Mutations in a minibinder against a PBP family phospholipid-binding protein

The target was a phospholipid-binding protein of the PBP family.

Target sequence: MRRGNWLGTVVTAAVVALTAGCGGASGTPAASAAPTPGASGAIRVTSPAFGDGGTVPRRFTCDGANESPPLRLSGVPGDAAELVVLAEDPDAASGTFVHWLMWGVDPHEATLGAGAVPKGAVQGRNGFGQRRYGGPCPPVGKPHHYVFSVLAADERLHLPGDATVDAVRRALAGHTVGSGTLVGRYGRTG

Starting binder sequence: MKKFNAVMFVLDPDDKEEDDDDRNFVPKYQFDGVEAESAKEALKILRAKYGDSKRIGFQLEEVKD

The predicted pose of the binder on its target:
Amino acid sequence: MRRGNWLGTVVTAAVVALTAGCGGASGTPAASAAPTPGASGAIRVTSPAFGDGGTVPRRFTCDGANESPPLRLSGVPGDAAELVVLAEDPDAASGTFVHWLMWGVDPHEATLGAGAVPKGAVQGRNGFGQRRYGGPCPPVGKPHHYVFSVLAADERLHLPGDATVDAVRRALAGHTVGSGTLVGRYGRTG
Amino acid sequence: MKKFNAVMFVLDPDDKEEDDDDRNFVPKYQFDGVEAESAKEALKILRAKYGDSKRIGFQLEEVKD
Repeated sequence: MRRGNWLGTVVTAAVVALTAGCGGASGTPAASAAPTPGASGAIRVTSPAFGDGGTVPRRFTCDGANESPPLRLSGVPGDAAELVVLAEDPDAASGTFVHWLMWGVDPHEATLGAGAVPKGAVQGRNGFGQRRYGGPCPPVGKPHHYVFSVLAADERLHLPGDATVDAVRRALAGHTVGSGTLVGRYGRTG
Repeated sequence: MKKFNAVMFVLDPDDKEEDDDDRNFVPKYQFDGVEAESAKEALKILRAKYGDSKRIGFQLEEVKD
């Protein structure tokens, strides 16, 4: 059914992908999960724009063009039918802030270009209330961590176009066959 | 009592996109040292002063010594 809701659903922050193990040397607090190299069902998520634990370039933040960073994916399980892409800030005081929610991504997509929305993919509502990527935009002060997660589902998720992160996570429950993360950092100066 | 820093973001006035759901949010104001019992209360204080519109938003950070 294609009955669209013009008004968005309230975004509730919940991060399942943060249960992955720790990596990286940046001293990230317990709320952040570094990529787990070589784990069963692990998807390797990298970016040509920044390294794991590295700084997210201004281009991909509210202080620049505010477009999604490029991502490279490998290790996607062969039984994956769909990918979900998330970007979340676990350091926000009001709870995990959702920056990007996208599903319906073809599991054969090895590369997501900067600012690209793959054919057939759908962007859900982020913490700004928008159906798009909203880049890092922390208050001036200490840098925040931004967790880019990719999750592979073994079936198509069949979600309404305005679904929030909670609806997507419920659809993934019992169907996730792979996951991986890339952690960036970004701080704004006054 | 806790202290919070906050950033207020607004729809980018230079973004030509007609649907607000597709427009960028850009930072407009920084607030330092907002005193409240929680982030929820700090947000309530800020929205009481600056508006409760879907066209503005806030992200808060707790200030620790």

Every structure and effect reported here came from a computed prediction of the interface, not from measurement.

Design 1. N5W changed an asparagine in the binder's first strand that only grazed target Pro139 and Val140. Computed binding fell sharply relative to the parent, the best design so far and here the starting sequence. The variant could not be placed reliably on the target, perhaps because this edge of the interface had little room for a bulky ring.

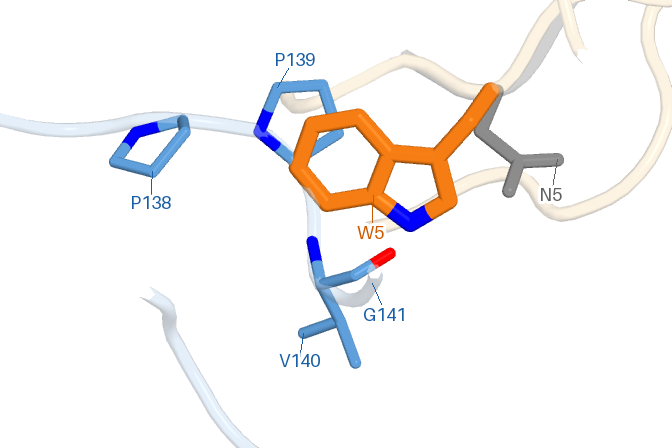
N5W laid onto the parent's pose, with the old side chain in gray, the new one in orange, and target Pro138, Pro139, Val140 and Gly141 in blue. These views use one predicted model apiece and draw its polar contacts as dashes; a bond that most other predictions lack is treated as absent in the text.

Design 2. E61W replaced a glutamate in the binder's third strand that rested against target Pro139 and hydrogen-bonded to target His144. The mutation was predicted to be very harmful. No dependable binding arrangement emerged. Tryptophan was probably too large for the site and a poor substitute for the polar partner of the histidine.

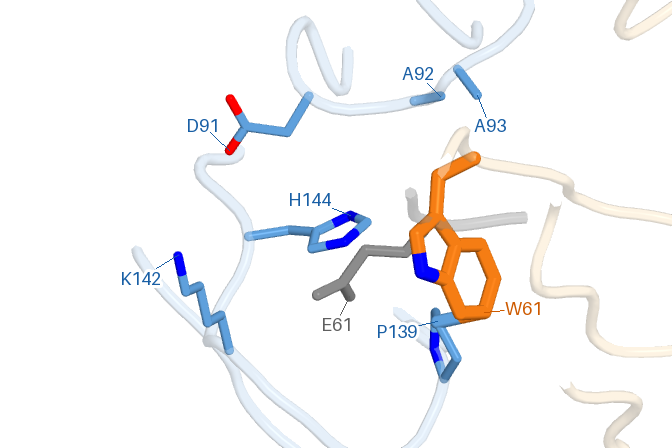
E61W with nearby target residues, including Ala93, Pro139, Lys142 and His144.

Design 3. In the binder's first strand, F9S removed a ring that lay against target Phe128 and Cys137. Computed binding went down. The binder's position became uncertain, plausibly because a small, polar serine could not cover this hydrophobic patch.

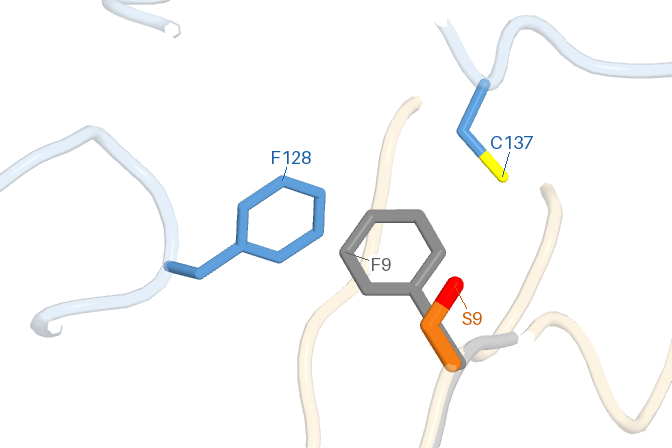
F9S beside target Phe128 and Cys137.

Design 4. F4Y was combined with E61W. In the parent, Phe4 of the first strand touched target Ala93, while Glu61 met target Pro139 and His144. The pair was predicted to be harmful, though less so than E61W alone. Tyrosine may have softened the loss, but there was no reliable complex to show how.

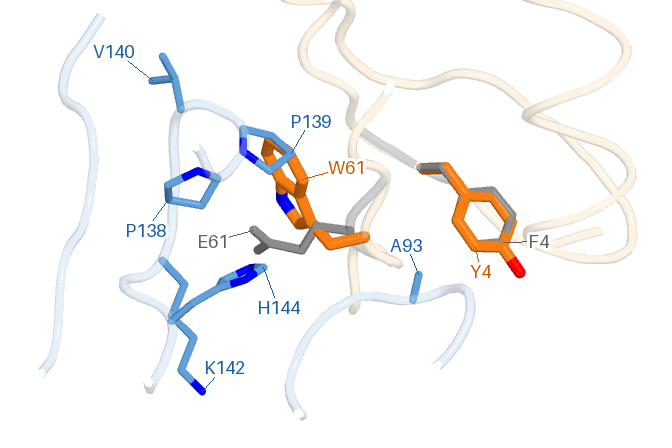
F4Y and E61W laid onto the parent's pose, near target Ala93, Pro139 and His144.

Design 5. N5H and A39I were made together. Binder Asn5 had brushed target Pro139 and Val140, and Ala39, in the binder's helix, had sat against target Ala93 and Ser94. Computed binding dropped steeply, and the starting sequence remained the parent. The variant had no well-defined placement. Either larger side chain could have crowded the target, and this design did not separate their effects.

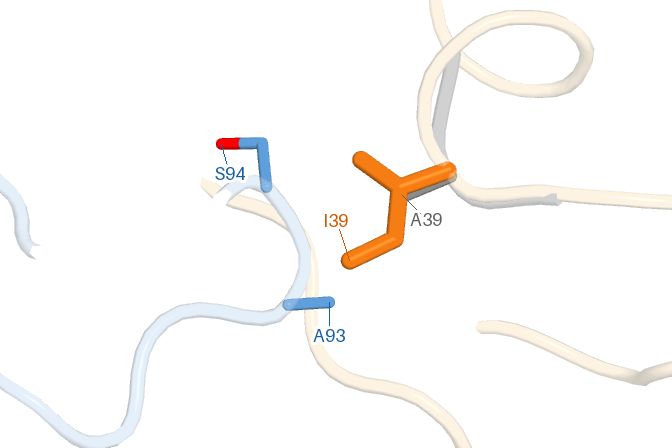
A39I laid onto the parent's pose, beside target Ala93 and Ser94.

Design 6. F9M was paired with N24R. Binder Phe9 had covered target Phe128 and Cys137, while Asn24, in a binder loop, had leaned on target Asn66 and hydrogen-bonded to both it and target Arg132. Computed binding went up, and this design became the parent. Binder Met9 kept both hydrophobic contacts, suggesting that the position needed nonpolar bulk but not necessarily a ring. Binder Arg24 still touched target Asn66 but made neither hydrogen bond. Elsewhere in the binder, the Phe25 backbone gained a hydrogen bond to target Asn66, and Gln59 lost contact with target Ala92. Neither mutation could be credited alone.

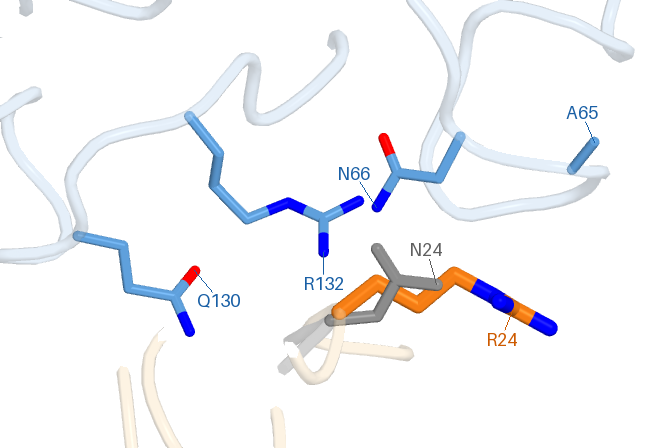
N24R among target Ala65, Asn66, Gln130 and Arg132.

Design 7. E61S shortened the binder side chain that contacted target Pro139 and hydrogen-bonded to target His144. It was predicted to be helpful and was carried forward. Serine kept both interactions, so a small, neutral polar group apparently fitted better than a long, charged one. Farther away, target Arg131 gained a salt bridge with binder Asp19 and a backbone-to-backbone hydrogen bond with binder Asp21, the latter also seen in the starting design.

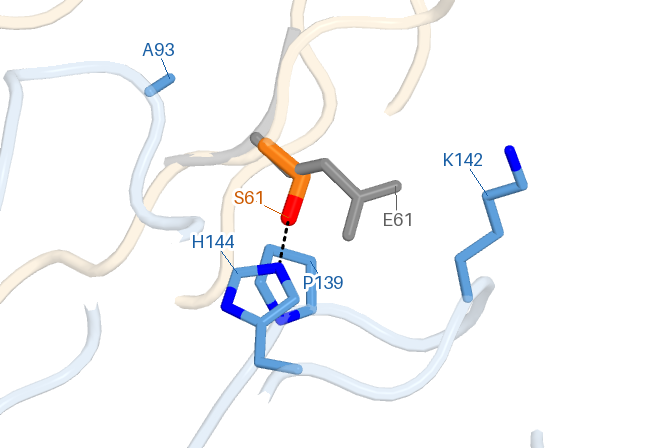
E61S with target Ala93, Pro139, Lys142 and His144.

Design 8. Y29K replaced a tyrosine in the binder's second strand that had no consistent contact with the target. Computed binding rose, and the mutation joined the parent. Lysine made no lasting contact either, so the interface contacts did not explain the gain.

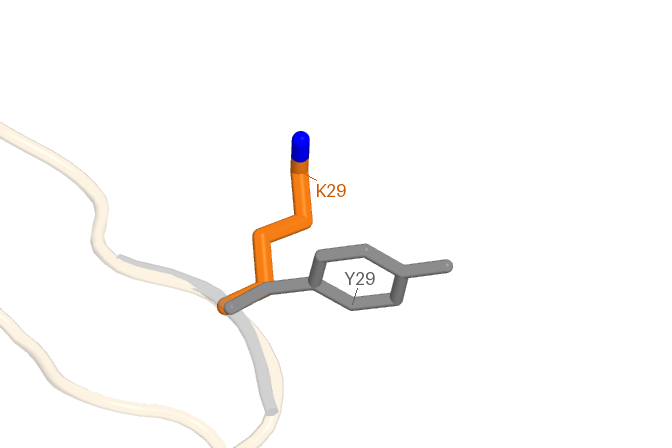
Y29K, with no target residue near enough to be drawn.

Design 9. D20G removed a binder loop side chain at a position that only skimmed target Gln130. The mutation was predicted to be harmless but brought no clear gain, and the parent was retained. Glycine had no persistent target contact. Salt bridges from binder Asp19 to target Arg131 and from binder Asp21 to target Arg125 disappeared, while the backbone of Asp21 gained a hydrogen bond to target Gln130. Either the changes offset each other or those salt bridges contributed little.

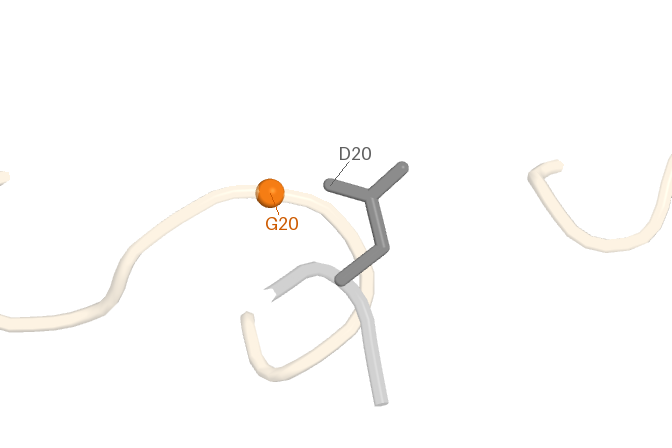
D20G, with no target residue within drawing range.

Design 10. P27D changed a proline in the binder's second strand that nestled against target Cys62, Cys137 and Arg188. Computed binding went down by a wide margin, and no trustworthy complex was obtained. Although aspartate can pair with arginine, placing a charge against the two cysteines may have been costly, as may losing proline's rigid, nonpolar ring.

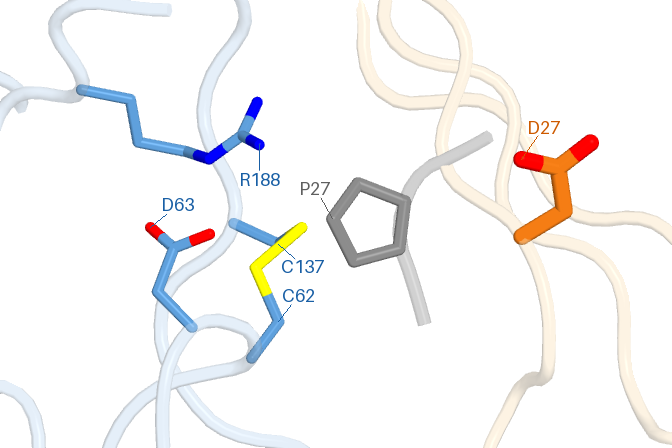
P27D laid onto the parent's pose, with target Cys62, Asp63, Cys137 and Arg188.

Design 11. S61W put tryptophan in place of the binder serine that met target Pro139 and His144. This was predicted to be strongly harmful. As in design 2, the binding geometry was unresolved, again suggesting that the site could not comfortably hold so large a ring.

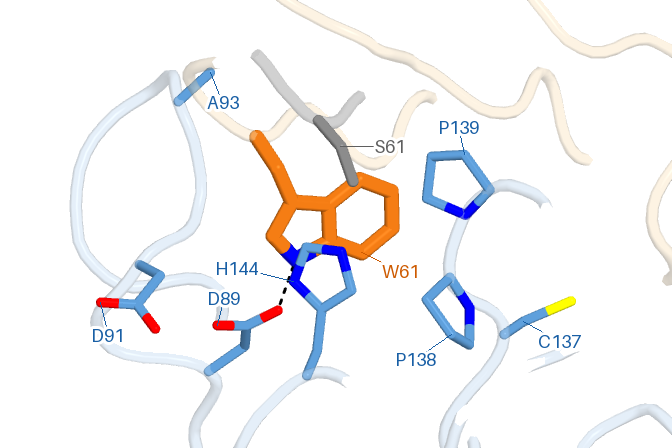
S61W with surrounding target residues, including Asp89, Pro138, Pro139 and His144.

Design 12. A6S and L60R altered the binder's first and third strands. Ala6 had made only glancing contact with target Pro139, while Leu60 had shared a backbone-to-backbone hydrogen bond with target Ala93. Together they sent computed binding far down. The variant lacked a convincing placement. Making nonpolar strand residues polar or charged might have disturbed the fold that presented this backbone, but the blame could not be assigned to either mutation.

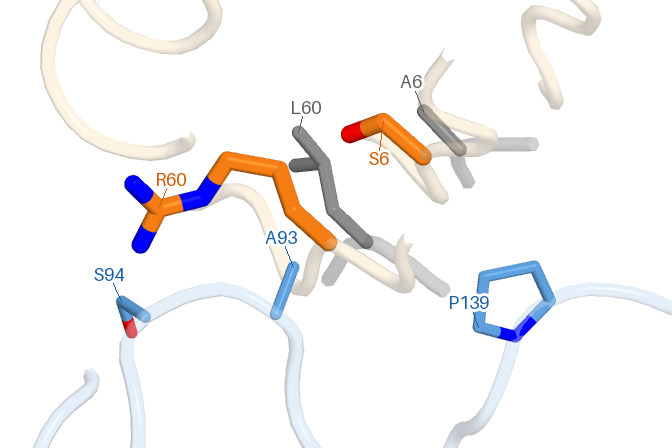
A6S and L60R with target Ala93, Ser94 and Pro139.

Design 13. A39L enlarged the binder helix residue lying against target Ala93 and Ser94. The mutation was predicted to be very harmful, and no new contacts could be assigned with confidence. The helix probably approached the target too closely for much more than a methyl group, a reading also consistent with the isoleucine in design 5.

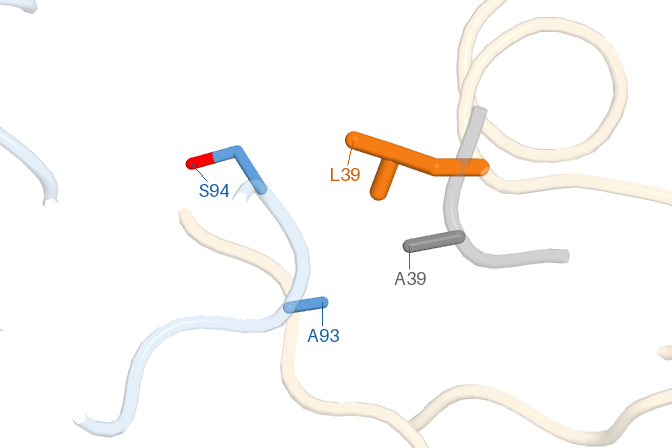
A39L next to target Ala93 and Ser94.

Design 14. Q30N shortened a glutamine in the binder's second strand that touched target Pro139 and Val140 and hydrogen-bonded to the latter's backbone. Computed binding was essentially unchanged, so the parent stayed. Asparagine still touched target Val140 but hydrogen-bonded to target Arg188 instead, while binder Asn5 took over the bond to the Val140 backbone. This exchange may have compensated for the shorter reach.

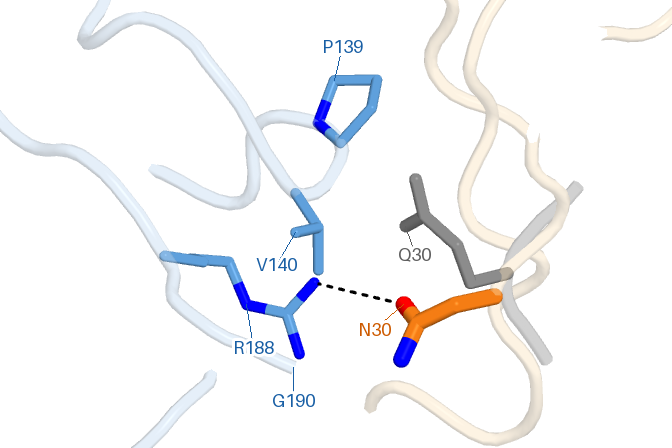
Q30N with target Pro139, Val140, Arg188 and Gly190.

Design 15. D22L replaced a binder loop aspartate whose backbone hydrogen-bonded to target Arg132. The mutation was predicted to be helpful, and this design became the parent. Leucine kept that bond, as a backbone interaction need not depend on the side chain, while the salt bridge between binder Asp19 and target Arg131 was lost. No new contact accounted for the improvement.

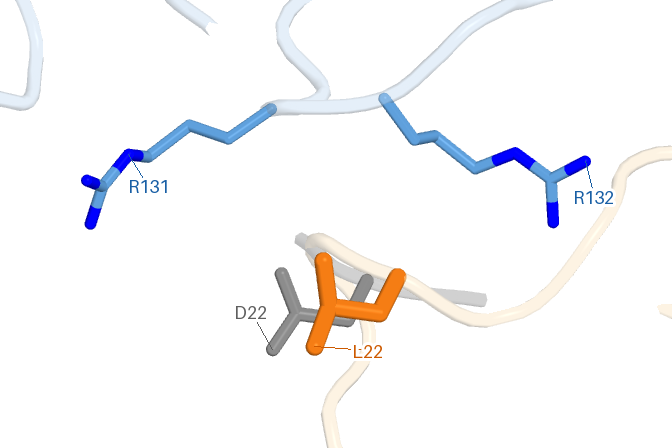
D22L beside target Arg131 and Arg132.

Design 16. S61F exchanged the binder serine, which touched target Pro139 and hydrogen-bonded to target His144, for phenylalanine. Computed binding fell a long way. The ring contacted target Ala92, Pro138, Pro139 and His144, and binder Glu62 now reached target Ala93. However, the hydrogen bond to the histidine was gone, and binder Gln59 lost contact with target Cys137. The extra packing apparently did not make up for a poorer fit and a missing polar partner.

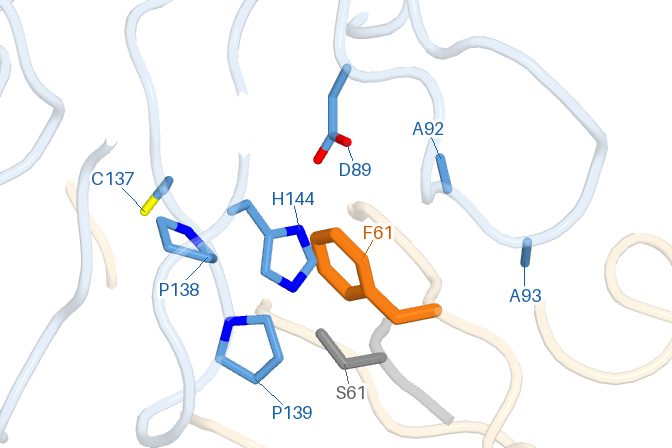
S61F with neighbouring target residues, including Ala92, Pro138, Pro139 and His144.

Design 17. F4V trimmed the binder's first-strand residue that rested on target Ala93. It was predicted to be harmless, with no clear benefit, and was not kept. Valine scarcely reached the alanine, which suggested that the ring's contact had mattered little.

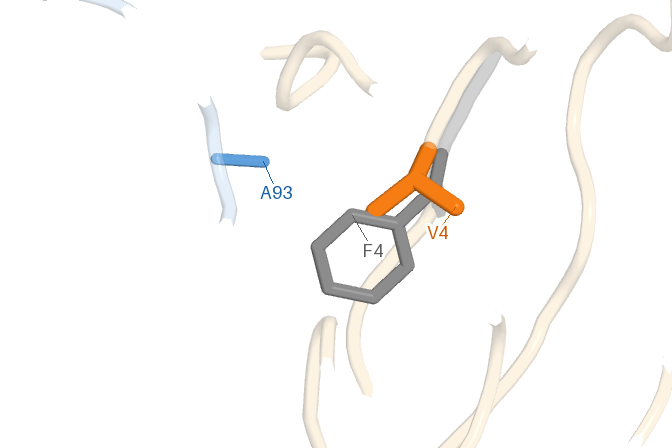
F4V beside target Ala93.

The best design overall was design 15, which carried F9M, D22L, N24R, Y29K and E61S. Its computed binding was far above that of the starting sequence, and its interface was predicted with confidence.

Final binder sequence: MKKFNAVMMVLDPDDKEEDDDLRRFVPKKQFDGVEAESAKEALKILRAKYGDSKRIGFQLSEVKD

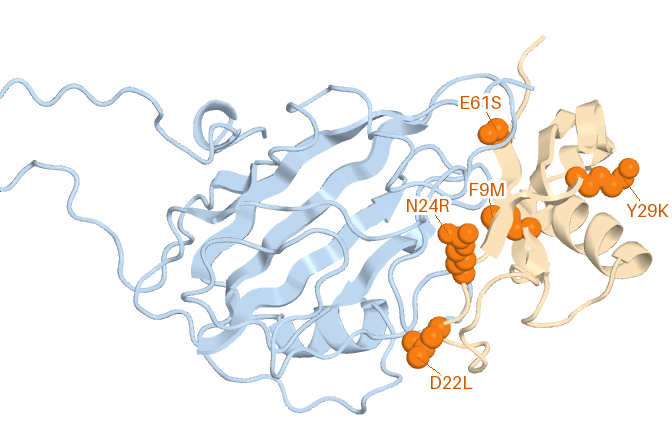
The whole final complex, with the target in pale blue, the binder in pale orange and the side chains that differ from the start as orange spheres.

The predictions favored a binder that covered the target's nonpolar surface around Phe128, Cys137 and Pro139, using Val7, Met9, Phe25 and Pro27, with Gln59 alongside. Binder position 9 suited a sizeable hydrophobic side chain, either methionine or phenylalanine, and position 27 strongly preferred proline to aspartate. Small residues did best at two other binder sites: alanine at 39, against target Ala93 and Ser94, and serine at 61, hydrogen-bonded to target His144.

Many of the favored polar contacts came from the binder's backbone. Its loop at positions 20 to 23 bonded to target Gln130, Arg131 and Arg132, its Phe25 to target Asn66, and its Leu60 to target Ala93. Individual loop salt bridges appeared dispensable. Leucine at binder position 22 and lysine at 29 were favored for reasons the contacts did not reveal, while arginine at 24 was tested only alongside Met9. Binder positions 4, 20 and 30 tolerated the smaller residues tried.

The predictions argued against aromatic rings at binder position 61, added bulk at 39, tryptophan at 5, serine at 9, aspartate at 27, and the pairing of serine at 6 with arginine at 60.